# Side-chain replacements in an antibody against a VapC family toxin

## The starting interface

The starting design was an antibody Fv modelled against a VapC family toxin from a type II toxin-antitoxin system of a Deltaproteobacteria bacterium. Binding was never measured, and all structures and outcomes came from structure prediction.

Target: MDRRVTSRWLFDTSVYVAVLRDEAFAREFRPRYLRDIPHTHFSSVVAQELLAGARTPRHERQAGALYEPFERARRFVTPSHRVWKETGTLLAALARKQPRLRSKLARGFLNDVLIALSARGIGAAVVTRNGEDFRLIQQFRTFGLDVI

Starting design: VH: QVQLQQSDAELVKPGASVKISCKASGYDEDEYVMHWAKQKPEQGLEWIGYIDPNDGDTKYNEKFKGKATLTADKSSSTAYMQLNSLTSEDSAVYFCKRGFYDHWGQGTTLTVSS VL: DIQMTQSPASLSVSVGETVTITCRASENIKNFLAWYQQKQGKSPQLLVYAASNLADGVPSRFSGSGSGTQYSLKINSLQSEDFGSYYCQHSLVYPWTFGGGTRLEIK

Numbering runs sequentially along each chain, and antibody residues are labelled heavy or light. Heavy F100 and light F32 lay against the target around A125 and G144, while heavy Y101 and light Y49 met nearby target T142. Salt bridges joined heavy D52 and D57 to target R8, light D1 to target R3, and light K30 to target D146.

## Light-chain contacts and heavy CDR3

Trial 1 combined heavy Y101F with light L92Q. The tyrosine had rested on target T142, and the leucine's backbone had hydrogen-bonded to target S7. The pair scored far below the starting design. No reliable binding pose emerged, and the effects of the two replacements could not be separated.

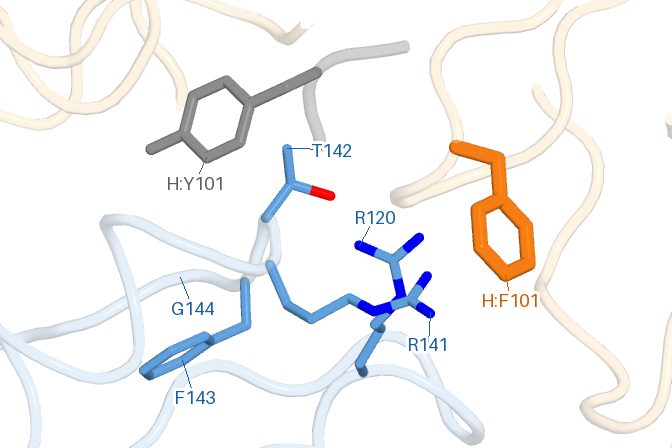
Heavy Y101F is overlaid on the earlier pose near target R120, T142 and F143, with the old side chain gray, the new one orange and target residues blue. Dashes in these pictures mark polar contacts in a single prediction; the text follows the consensus of the predictions, so the two can differ.

Trial 2 made light Y49W, replacing a framework tyrosine that contacted target Q138, R141 and T142 and hydrogen-bonded to the Q138 backbone. The calculation strongly disfavored it. The antibody could no longer be placed with confidence, possibly because tryptophan is bulkier and lacks the tyrosine hydroxyl.

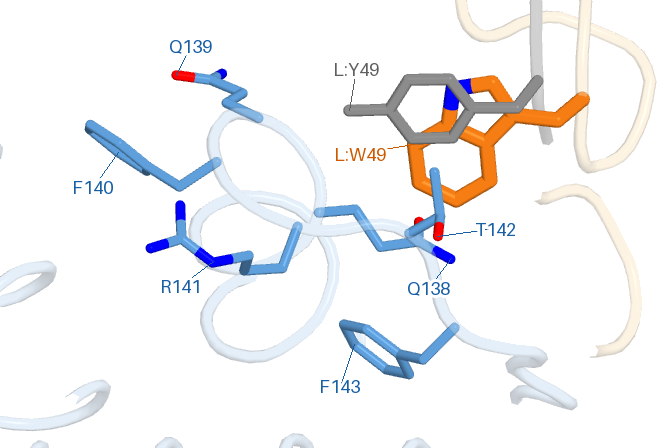
Light Y49W is shown beside target Q138 through F143.

Trial 3 introduced light N53S, where the asparagine only grazed target Q138 and Q139. This variant scored far below the starting design and had no dependable pose. Such sparse contacts did not explain so large an effect.

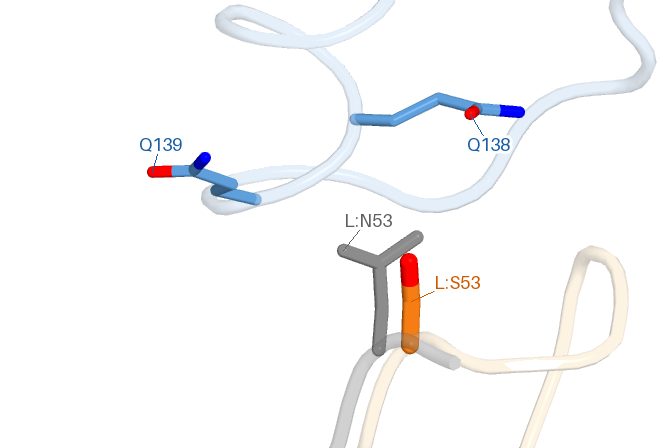
Light N53S is shown with target Q138 and Q139.

In trial 4, light F32I replaced a ring that lay across target A125, G144, L145 and D146. It was heavily disfavored, and the pose became uncertain. A smaller, branched side chain probably could not cover the surface that the flat ring had.

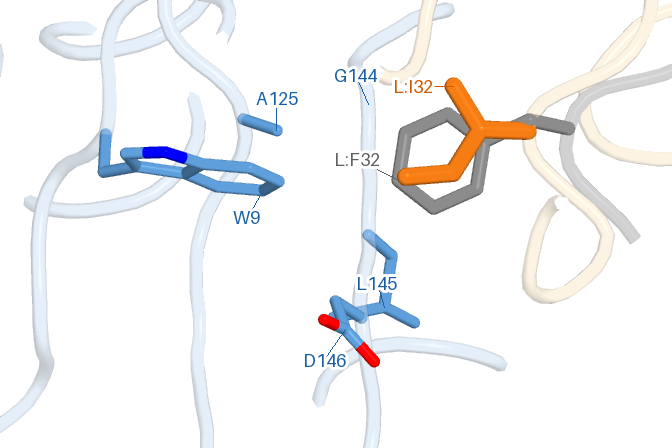
Light F32I is shown with target W9, A125 and G144 through D146.

Trial 5 tested light K30Y. The lysine had paired with target D146, while also sitting near the like charge of target R32. The result scored far below the starting design, with no well-defined complex. The salt bridge may have been worth more than any relief from repulsion.

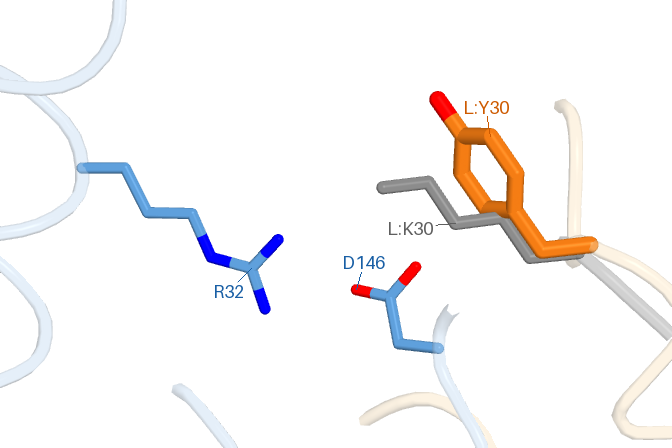
Light K30Y is overlaid on the earlier pose near target R32 and D146.

Trial 6 paired heavy F100H with light K30H, changing both the ring against target G123, A124, A125 and G144 and the lysine bridging to target D146. The calculation disfavored the pair by a wide margin and gave no trustworthy pose. Histidine is more polar than phenylalanine and, unlike lysine, mostly uncharged, so either replacement could have been responsible.

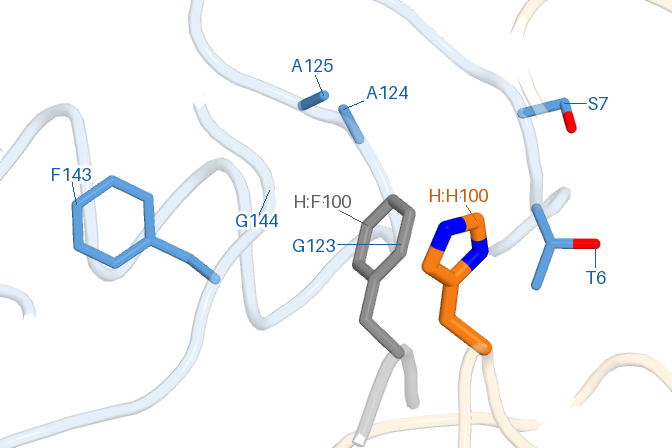
Heavy F100H is shown with target G123 through A125 and G144.

## Heavy CDR2 and the central contacts

Trial 7, still working from the starting design, made heavy D52L. The aspartate had lain against target R8 in a salt bridge. The replacement was favored and gave the best design so far. Leucine contacted target I122, while heavy Y50 gained contact with target R8 and heavy Y32 with target R82. A nonpolar side chain beside the isoleucine apparently suited this site better than a second acidic partner for the arginine.

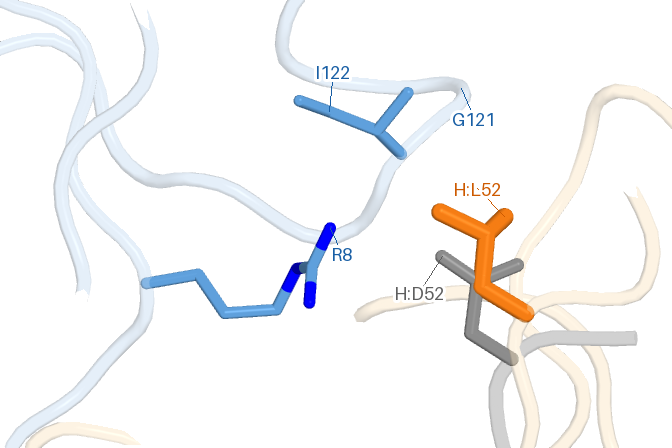
Heavy D52L is shown with target R8, G121 and I122.

Trial 8 applied heavy L52D and heavy Y101Q to that design, in which the leucine touched target I122 and the tyrosine touched target T142 and F143. The variant scored below the best design so far. Aspartate restored the bridge to target R8, glutamine met target R120, and heavy F100 gained contacts with target T142 and F143. However, heavy V33 left target G123, and heavy D102 lost a salt bridge to target R120. Undoing the previous gain probably contributed, while the glutamine's share remained unclear.

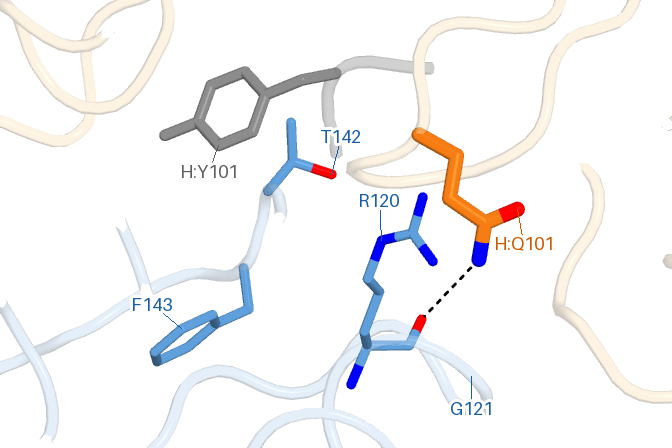
Heavy Y101Q is shown with target R120, G121, T142 and F143.

In trial 9, light A50H enlarged a small residue resting against target Q138. The calculation disfavored it. Histidine kept that contact and reached target L145, hydrogen-bonding to its backbone, but heavy E29 lost a salt bridge to target R82 and heavy Y50 parted from target R8. The added bulk may have shifted the antibody at the heavy chain's expense.

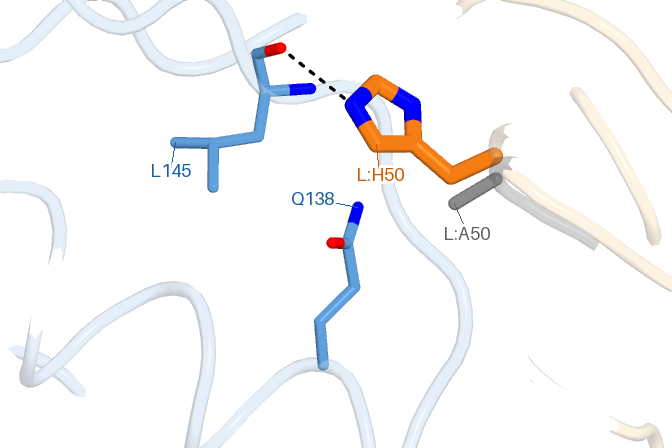
Light A50H is shown with target Q138 and L145.

Trial 10 combined heavy L52M and heavy D102E. The leucine had touched target I122, and the aspartate had formed a salt bridge with target R120 and a hydrogen bond with target T142. Together they scored above the best design so far, and both were carried forward. Each new residue kept the same partners. Heavy D55 gained a bridge to target R8, although heavy Y50 lost that arginine and heavy E29 and Y32 lost target R82. The longer side chains may have reached their partners more easily, but neither could be credited alone.

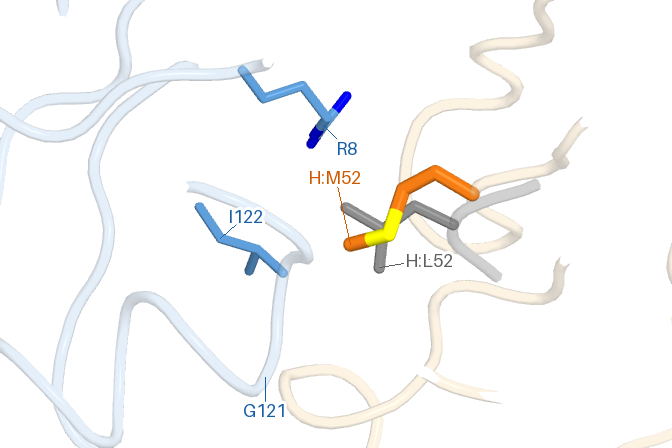
Heavy L52M is shown with target R8, G121 and I122.

Trial 11 joined light Y49L to light N53S. The tyrosine had hydrogen-bonded to the backbone of target Q138 and touched Q138, R141 and T142, while the asparagine brushed target Q138 and Q139. The variant scored far below the best design so far, and its placement was unresolved. The serine had already been disfavored alone, and losing the tyrosine's ring and hydroxyl may have added to the cost.

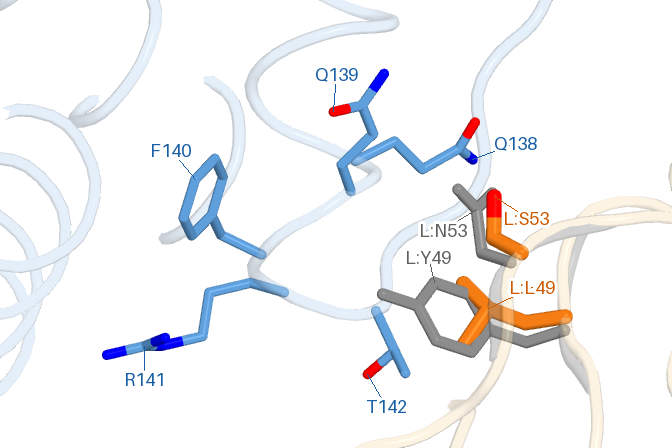
Light Y49L and N53S are overlaid on the earlier pose beside target Q138 through T142.

Trial 12 made heavy F100V and light K30Y, replacing the ring over target G123 through A125 and G144 and the lysine paired with target D146. The combination was strongly disfavored and yielded no reliable pose. Given trial 5, the tyrosine might have sufficed to cause this, so the valine's effect was unknown.

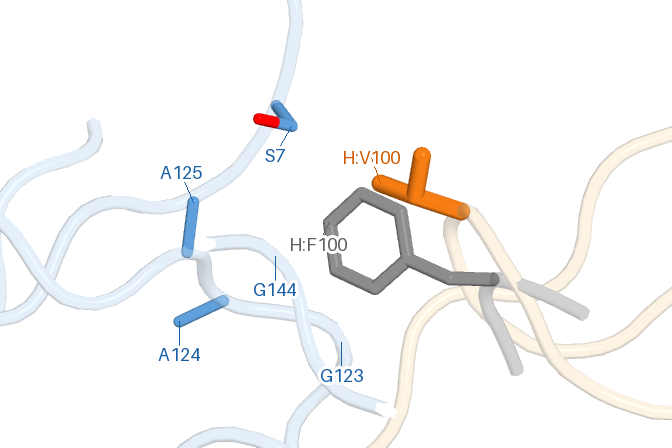
Heavy F100V is shown with target S7, G123 through A125 and G144.

## Light CDR3 and the target's N-terminal segment

Trial 13 introduced light V93Y, where valine made only glancing contact with target R4, V5 and S7. The calculation favored it over the trial 10 design, and it was retained. Tyrosine settled against target W9. Heavy Y27 gained contact with target R82 and heavy Y50 with target R8, while light Y49 lost target R141. The larger ring probably helped by reaching an aromatic surface that valine could not.

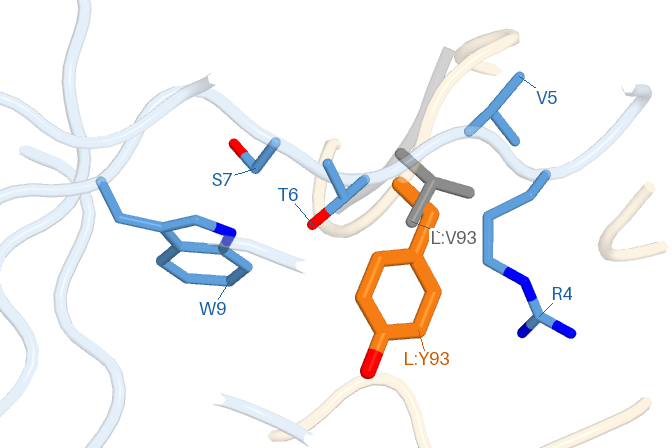
Light V93Y is shown with target R4 through S7 and W9.

Trial 14 combined light N53A with light Y94R. The asparagine had skimmed target Q138 and Q139, and the tyrosine had lain against target V5 and S7, with a backbone-to-backbone hydrogen bond to V5. The pair scored far below the best design so far. Alanine made no persistent contact, and arginine hydrogen-bonded to the backbone of target V5 and T6. Light Y93 lost target W9, and heavy Y50 moved from target R8 to S7. Disturbed packing along this segment was a plausible cause, although the alanine could also have contributed.

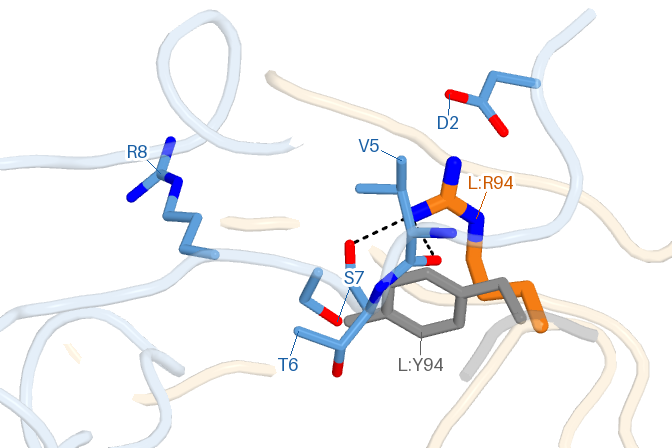
Light Y94R is shown with target D2 and V5 through R8.

## The interface as a whole

The best design overall came from trial 13. It carried heavy D52M, heavy D102E and light V93Y, scored far above the start, and had a confidently predicted interface.

Final design: VH: QVQLQQSDAELVKPGASVKISCKASGYDEDEYVMHWAKQKPEQGLEWIGYIMPNDGDTKYNEKFKGKATLTADKSSSTAYMQLNSLTSEDSAVYFCKRGFYEHWGQGTTLTVSS VL: DIQMTQSPASLSVSVGETVTITCRASENIKNFLAWYQQKQGKSPQLLVYAASNLADGVPSRFSGSGSGTQYSLKINSLQSEDFGSYYCQHSLYYPWTFGGGTRLEIK

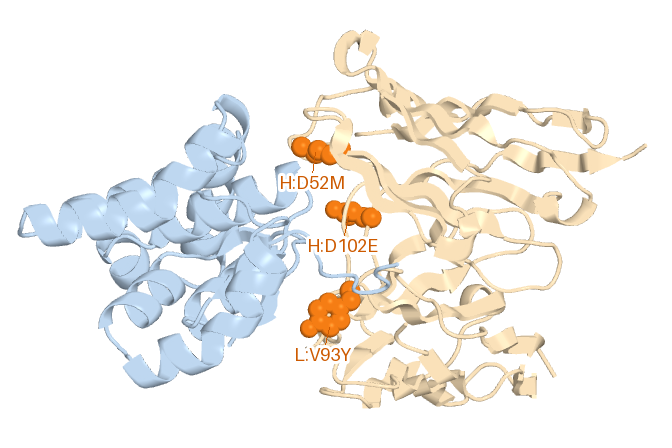
The whole final complex is shown with the target pale blue, the antibody pale orange and side chains that differ from the start as orange spheres.

The predictions favored an aromatic center, with light F32 against target A125 and G144 through D146, and light Y49 bonded to the backbone of target Q138. Heavy F100 and Y101 completed that patch, although they were only changed alongside other residues. Around it, the favored designs had a nonpolar heavy residue 52 against target I122, tyrosines at light 93 and 94 along the target's N-terminal segment, lysine at light 30 facing target D146, and acidic heavy residues 57 and 102 facing target R8 and R120, respectively. The predictions argued against isoleucine at light 32, tryptophan at light 49, tyrosine at light 30 and the bulk of histidine at light 50. They also favored leaving light N53 in place, despite how little of the target it touched.